# A nanobody against an archaeal Toprim domain protein

The starting design is a 118-residue nanobody (VHH) that sits across helices and loops of a Toprim domain-containing protein from a Candidatus Aenigmatarchaeota archaeon. All structures and outcomes here are computed, not measured.

Target sequence: MDKEMEAFLELKNLVEKMNVEISCVLVEGRKDKEALQKIGYKGKIVYANELRKAKGKIVILTDFDEEGKEIAKRIIRILGERNVDMFFRNEIGKILKSIGRNDIQAISNLCKKYEKFL

Starting nanobody: QVQLVESGGGLVQPGGSLRLSCAASGFNLKDYKMNWYRQVPGQGLEWVTSITSFDIIIYADSVKGRFTVSRDNPKSTVSLQMNSLKPEDTGVYYCMARNRDEDNYDHWGQGTQVTVSS

The two are predicted to dock like this:
């Protein structure tokens, strides 16, 4: 099994746990929302420009490069650390890193490549 | 069509200040994350700062406390005030506009040279 297929399957399994365990995912834009929905996330998605709508246990999905990490840190301070789940963000970052990626768009690329297994 | 034109670069002594400007046209500035990157010879592009469409401002650690980014949506400009300049700040500074709702989401200016030298 190649590395990208392993990452794809790990992402699918992780997102299935997110569907049970978290209240919403906060993303920067529409392309991020589409990627999450394509890999199987079925819960609430909130855009960062409307972060006040994010309630309950929140996962922040900005990119995993330096800039995206700084955006996430700033959003955590606004929302409060108690309201943000870092486990799923960190696990997604590790999976993407295993295939040399640090961006949410990588999820869309994997979904396109492995469309028949969705 | 989207165009970004940087200006305000030049030669400055260590400890000095410069103010860069990015003139934007062909889009509504308020809908975009605006970014500054710099190219140091022999290195890749380095992220410097971003101001999101919801006015969260973030800086790379290397420039925190010395650089200030701002935008003027009515004038369609983004500014980068650079204080306490060091030789390691030397490079070509690029303005970049990103909208993650678009398929072709990154738009780059041509760059402006900043040289910090005695």
């Amino acid at each position: 099994m190649d590395k990208e297929m392993e990452a794809f399957l790990e992402l699918k399994n992780l997102v299935e746990k997110m569907n049970v365990e978290i209240s919403c995912v906060l993303v920067e834009g529409r392309k991020d929302k589409e990627a999450l929905q394509k890999i199987g996330y079925k819960g609430k998605i909130v855009y960062a420009n409307e972060l006040r709508k994010a309630k309950g246990k929140i996962v922040i999905l900005t990119d995993f490069d330096e800039e995206g990490k700084e955006i996430a840190k700033r959003i955590i301070r606004i929302l409060g650390e108690r309201n943000v789940d870092m486990f799923f963000r960190n696990e997604i970052g590790k999976i993407l890193k295993s295939i040399g990626r640090n961006d949410i768009q990588a999820i869309s690329n994997l979904c396109k490549k492995y469309e028949k297994f969705l | 069509q989207v165009q970004l034109v940087e200006s305000g670069g030049g030669l400055v002594q260590p400890g000095g200040s410069l103010r860069l400007s990015c003139a934007a046209s062909g889009f509504n500035l308020k809908d975009y994350k605006m970014n500054w990157y710099r190219q140091v010879p022999g290195q890749g592009l380095e992220w410097v700062t971003s101001i999101t469409s919801f006015d969260i401002i973030i800086y790379a650690d290397s420039v925190k406390g010395r650089f200030t980014v701002s935008r003027d949506n009515p004038k369609s400009t983004v500014s980068l005030q650079m204080n306490s300049l060091k030789p390691e700040d030397t490079g070509v500074y690029y303005c970049m506009a990103r909208n993650r709702d678009e398929d072709n989401y990154d738009h780059w200016g041509q760059g402006t040279q900043v040289t910090v030298s005695s």

Residues are numbered sequentially along each chain, not by an antibody scheme. The binder's CDR2 and nearby framework lie along the target's helical stretch from Glu66 to Ile78, while binder Phe54 rests on the target loop at Ala48 and Asn49. In CDR3, Arg100 forms salt bridges with target Asp32 and Asp63, and Asp101 and Asp103 meet target Arg30 and Lys31. Each round alters the working design, the best-ranked sequence so far.

1. What does I56L in CDR2 do? It ranks better and becomes the working design. Ile56 lies against target Arg74 and Ile78, whereas leucine keeps only Arg74. Its different branching may suit the helix surface, but the contacts do not explain the gain.

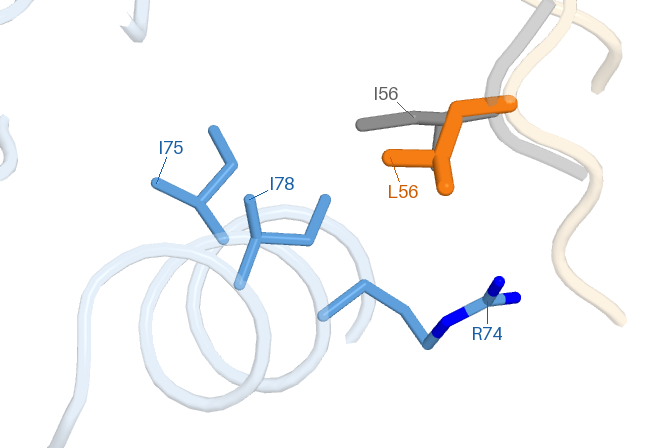
I56L, with the old side chain in gray, the new one in orange, and target Arg74, Ile75 and Ile78 in blue. The close-ups each come from a single predicted structure, whose polar contacts are dashed; the text goes by what most predictions agree on, which may be fewer bonds.

2. How does I58Y in CDR2 fare? The variant ranks far worse. Ile58 nestles against target Glu67, Glu70 and Ile71. Tyrosine trades Glu67 for Arg74, while binder Leu56 loses Arg74 and Phe54 loses target Ala48. The large ring probably crowds the helix and unsettles its CDR2 neighbours.

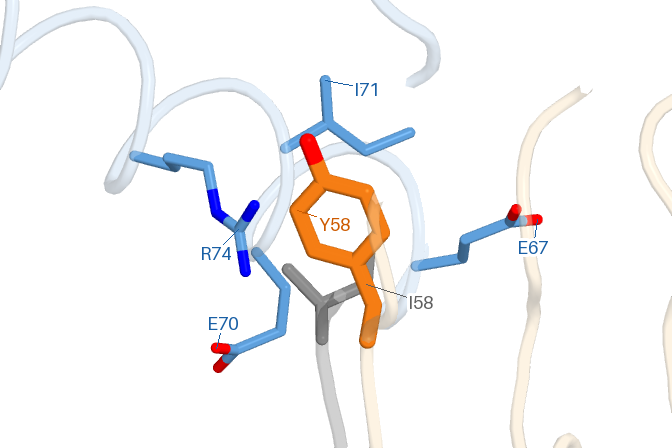
I58Y beside target Glu67, Glu70, Ile71 and Arg74.

3. What happens when F54G in CDR2 joins R100F in CDR3? The pair ranks far worse, and the binder cannot be placed reliably. Glycine removes the ring that covered target Ala48 and Asn49, and phenylalanine removes the charge that paired with Asp32 and Asp63. Either loss could be responsible.

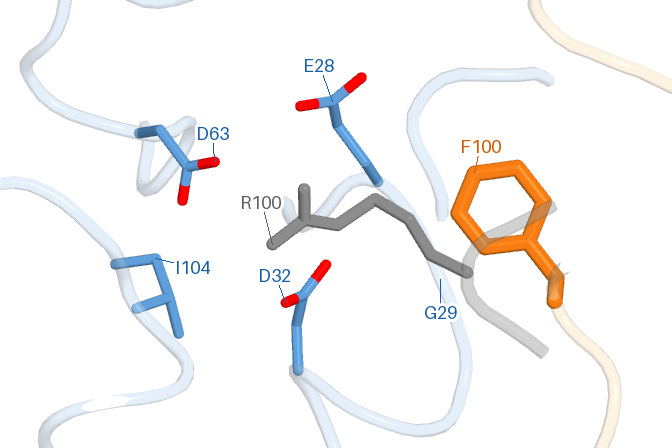
R100F laid onto the earlier design's pose, with target Glu28, Asp32 and Asp63.

4. And F54E with I57Y, both in CDR2? Together they rank worse. Glu54 still touches target Asn49 but not Ala48. Position 57 keeps its hydrogen bond to target Arg74, which runs through the binder's backbone. The lost ring at 54 is the likelier cause, though this round cannot separate the two.

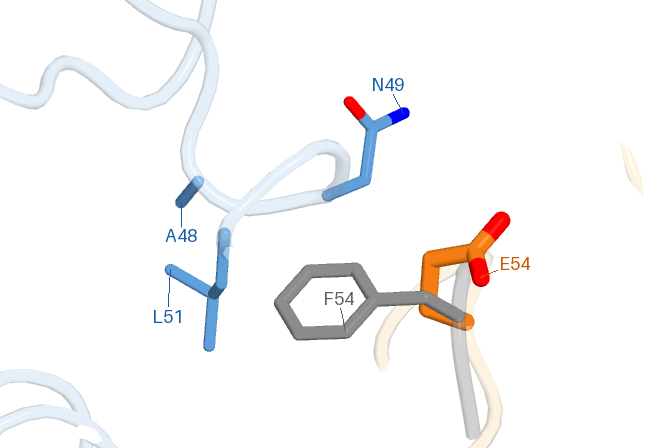
F54E near target Ala48, Asn49 and Leu51.

5. Where does E102D in CDR3 leave the design? It ranks worse. Both acids only graze target Lys31, but nearby binder Arg100 loses its backbone-to-backbone hydrogen bond with that lysine, even as contacts appear elsewhere. The shorter side chain may alter the loop's shape, but the cause is unclear.

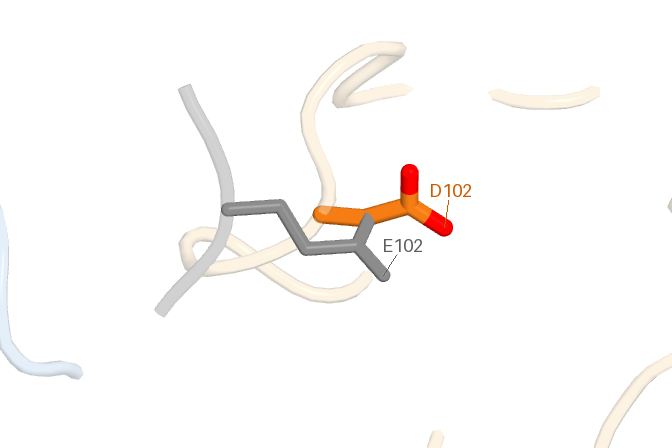
E102D, with no target residue close enough to draw.

6. What comes of I58S? This substitution ranks far worse. Serine retains target Glu70 but loses Glu67 and Ile71. A small polar group is probably a poor replacement for the hydrocarbon that covered Ile71.

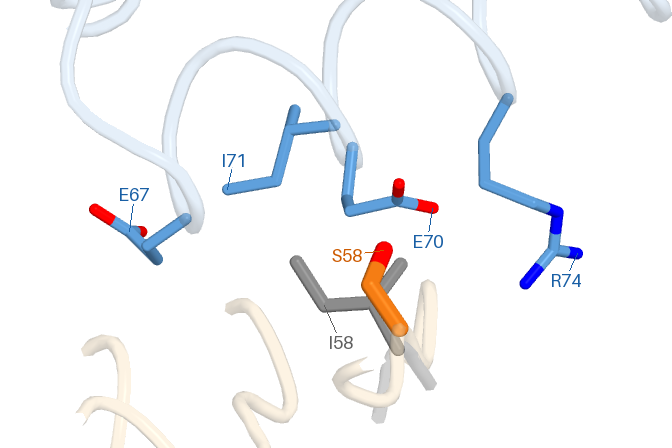
I58S with target Glu67, Glu70, Ile71 and Arg74.

7. How does F54T compare? On its own it ranks far worse. Threonine reaches target Asn49 but not Ala48, and binder Ile58 slips off target Glu67. This suggests that the target loop favors a broad ring over a short, branched side chain.

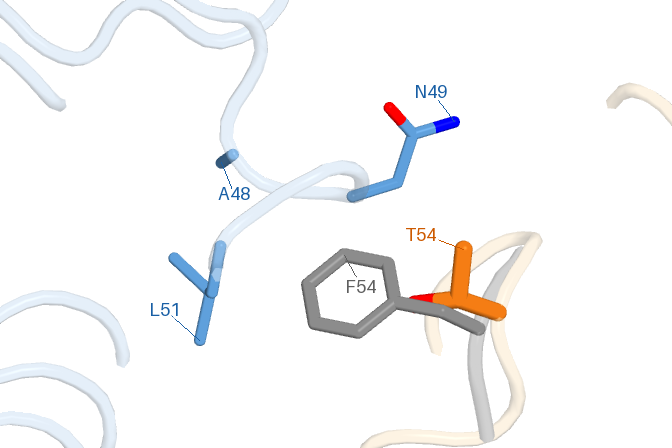
F54T beside target Ala48, Asn49 and Leu51.

8. What about I58D combined with E102D? The combination ranks far worse and yields no dependable pose. Aspartate would put negative charge where isoleucine met target Glu67 and Glu70, so repulsion is plausible. E102D already ranks worse alone, however, and may share the blame.

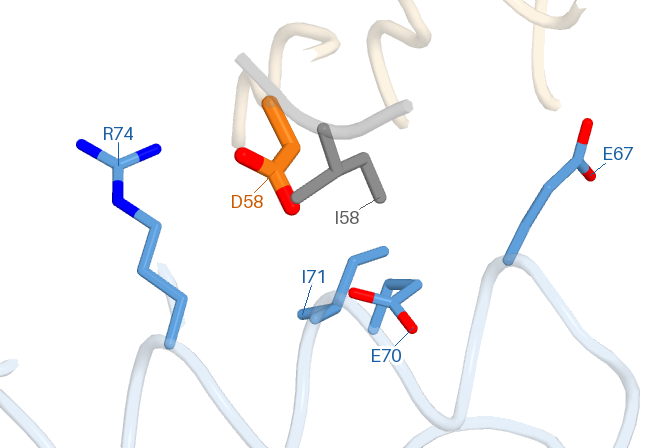
I58D among target Glu67, Glu70, Ile71 and Arg74.

9. What is the effect of Y105K in CDR3? The design ranks worse. Binder Tyr105 leans on target Lys31 and Gln105, while lysine finds no lasting partner. Salt bridges from binder Lys33 to target Glu28 and from binder Arg98 to target Glu67 also go. A positive charge near Lys31 may be unwelcome.

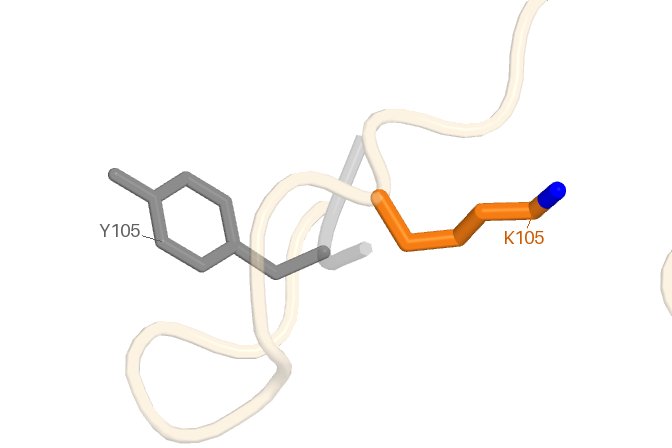
Y105K, with the old binder laid onto the new pose and no target residue close enough to draw.

10. How does I58V turn out? It ranks better and joins I56L in the working design. Valine gives up target Glu67 but holds Glu70 and Ile71, and binder Asp61 gains a backbone hydrogen bond to target Glu66. One carbon smaller than isoleucine and still nonpolar, it may let the binder settle more comfortably on the helix.

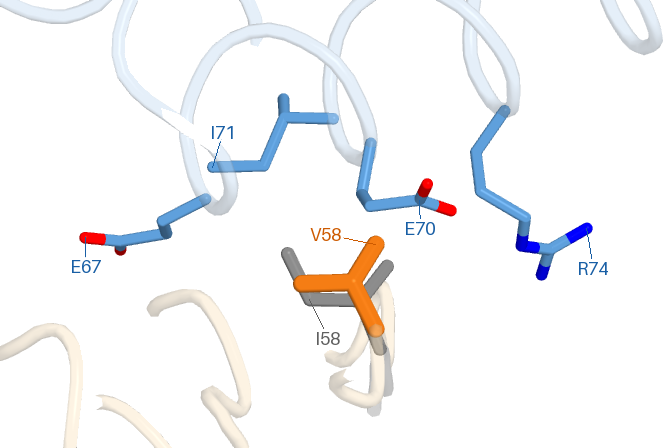
I58V facing target Glu67, Glu70, Ile71 and Arg74.

11. What follows from S50T in CDR2 plus D103P in CDR3? The ranking is about the same, and neither is kept. Threonine preserves serine's hydroxyl and its hydrogen bond to target Glu67. Proline forfeits the salt bridge to target Lys31, and CDR3 loses backbone hydrogen bonds to Arg30 and Lys31. New contacts from binder Arg100 to target Glu28 and Gly29 may compensate.

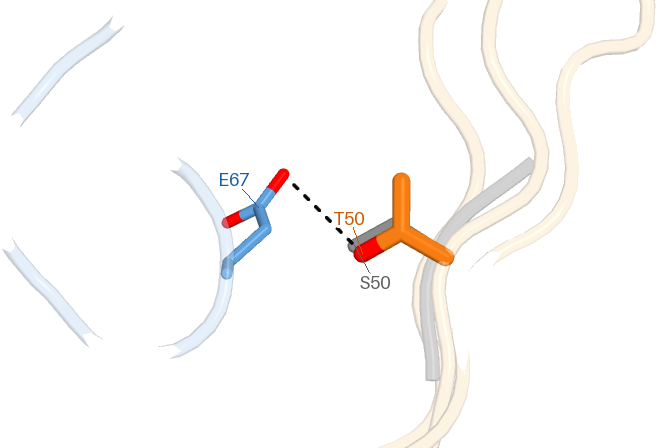
S50T next to target Glu67.

12. What do F54Y and Y105G do together? They rank better, and both enter the working design. Tyr54 keeps the ring on target Ala48 and Asn49 and adds a hydrogen bond to Glu28, which loses its salt bridge with binder Lys33. Binder Thr52 now meets target Ile71, and Leu56 meets Ile75 and Ile78. By this stage position 105 has no stable contact as either tyrosine or glycine. The contacts point to Tyr54, but neither substitution is tested alone.

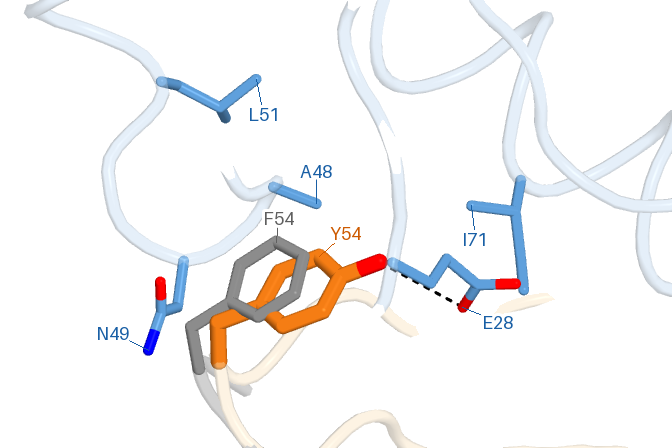
F54Y with target Glu28, Ala48, Asn49, Leu51 and Ile71.

13. How does the design respond to D55G in CDR2? It ranks about level, so Asp55 stays. Neither residue engages the target steadily, which probably explains why removing the charge matters little.

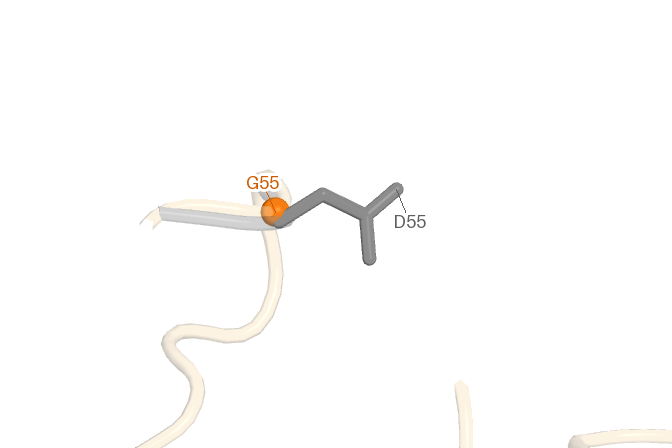
D55G, with no target residue near enough to show.

14. What does V58H bring? It ranks far worse, with no trustworthy placement of the binder. Histidine is bulkier and more polar than valine and presumably fits poorly against target Glu70 and Ile71, in keeping with the tyrosine result in round 2.

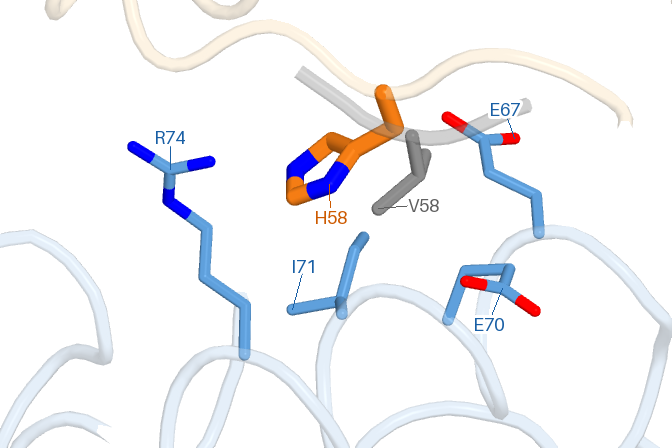
V58H beside target Glu67, Glu70, Ile71 and Arg74.

15. And L29F in CDR1? The rank is essentially unchanged, and Leu29 remains. Neither side chain has a consistent target contact. Binder Tyr54 loses its hydrogen bond to target Glu28, and some CDR2 packing on Ile71 and Ile78 lapses, which cautions against crediting round 12 to that bond alone.

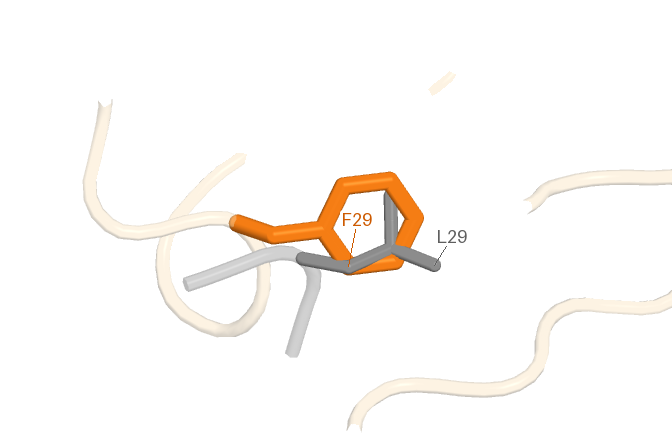
L29F, with no target residue within drawing distance.

16. Where does D106Y in CDR3 land? It ranks about the same and is not carried forward. Position 106 has no regular partner on the target before or after. Binder Arg100 gains backbone hydrogen bonds to target Arg30 and Lys31 while Leu56 loses target Ile75, and such shifts may offset one another.

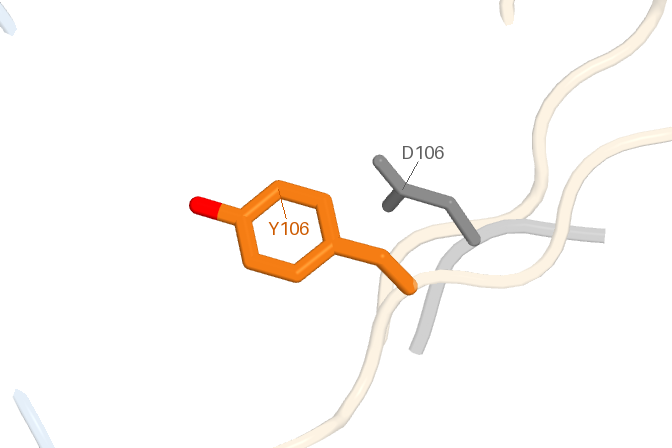
D106Y, with no target residue close enough to appear.

17. What results from Y59P in CDR2 with R100Y? This variant ranks far worse. Position 59 only brushes target Glu70 either way. Tyr100 touches target Glu28 but cannot replace arginine's salt bridges to Glu28, Asp32 and Asp63, and binder Lys64 loses its bridge to Glu70. The missing charge is a likely cause, although proline may also strain the backbone.

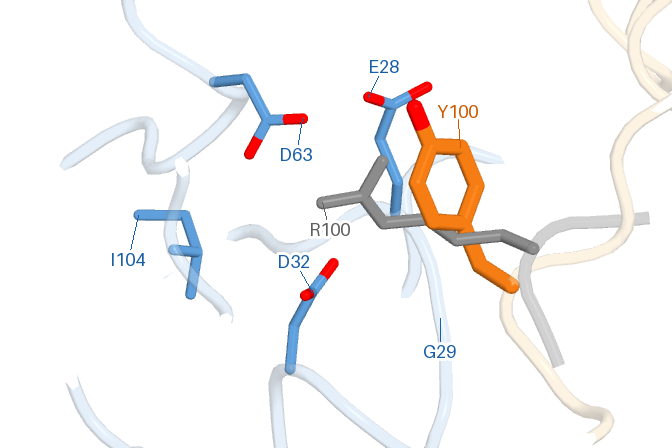
R100Y with target Glu28, Gly29, Asp32, Asp63 and Ile104.

18. How does Y54N fare? It ranks worse. Asparagine hydrogen bonds to the backbone of target Ala48 and still touches Asn49, but gives up the packing on Ala48 and the bond to Glu28. Binder Thr52 and Leu56 also lose target Ile71 and Ile75, respectively. The new polar contact apparently cannot stand in for the ring.

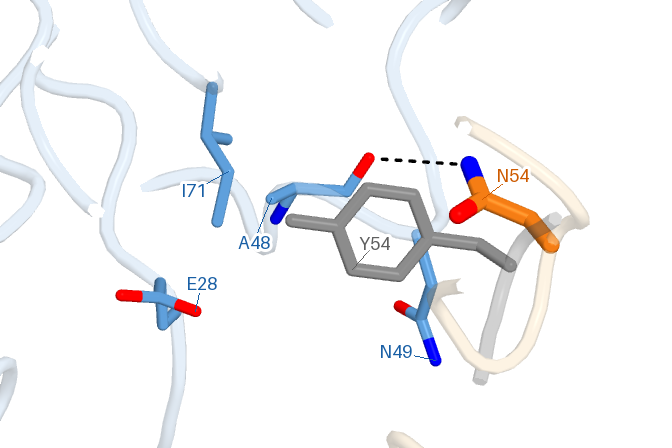
Y54N near target Glu28, Ala48, Asn49 and Ile71.

19. What happens with I57E? The variant ranks on a par with the working design, which keeps Ile57. The backbone hydrogen bond to target Arg74 persists, and glutamate adds no salt bridge to it. This position seems to contribute mainly through its main chain.

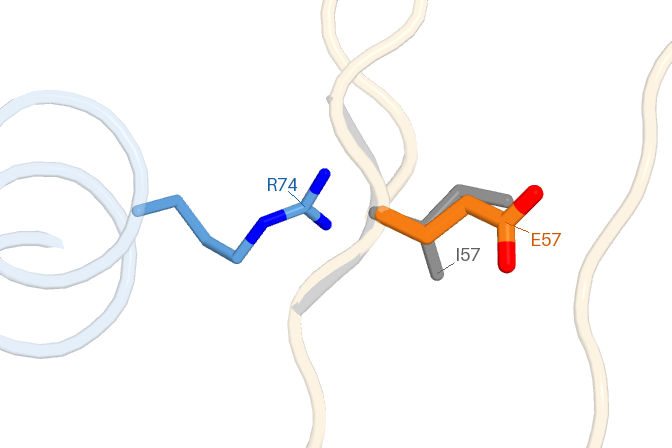
I57E beside target Arg74.

The best design overall comes from round 12 and carries F54Y, I56L, I58V and Y105G. It ranks far better than the start, and its interface is predicted with confidence.

Final nanobody: QVQLVESGGGLVQPGGSLRLSCAASGFNLKDYKMNWYRQVPGQGLEWVTSITSYDLIVYADSVKGRFTVSRDNPKSTVSLQMNSLKPEDTGVYYCMARNRDEDNGDHWGQGTQVTVSS

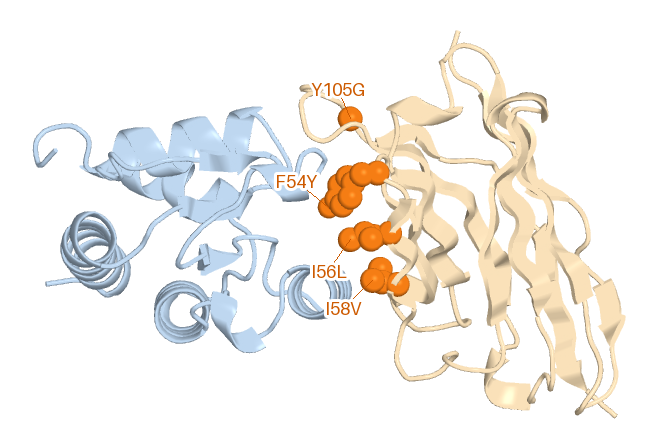
The final complex, with the target in pale blue, the binder in pale orange, and side chains that differ from the start as orange spheres.

Against this target, the predictions favor a closely fitted CDR2. Binder position 58 does best with a compact nonpolar side chain against target Glu70 and Ile71, valine ahead of isoleucine, and rings or polar groups there are best avoided. Position 54 favors an aromatic ring over target Ala48 and Asn49, with tyrosine in the best design, and smaller polar residues rank worse. Leucine is preferred to isoleucine at 56, where it ends up on target Ile75 and Ile78.

Around this core, the predictions favor complementary charges. Binder Arg100 sits among target Glu28, Asp32 and Asp63, and both variants that replace it rank far worse, though each carries a second substitution. The best design also pairs binder Lys33 with target Glu67, Lys64 with Glu70, and Asp103 with Lys31. Binder positions 29, 55, 57 and 106 tolerate the single substitutions tried, but aspartate at 102 and lysine at 105 are disfavored, even though neither makes much contact with the target.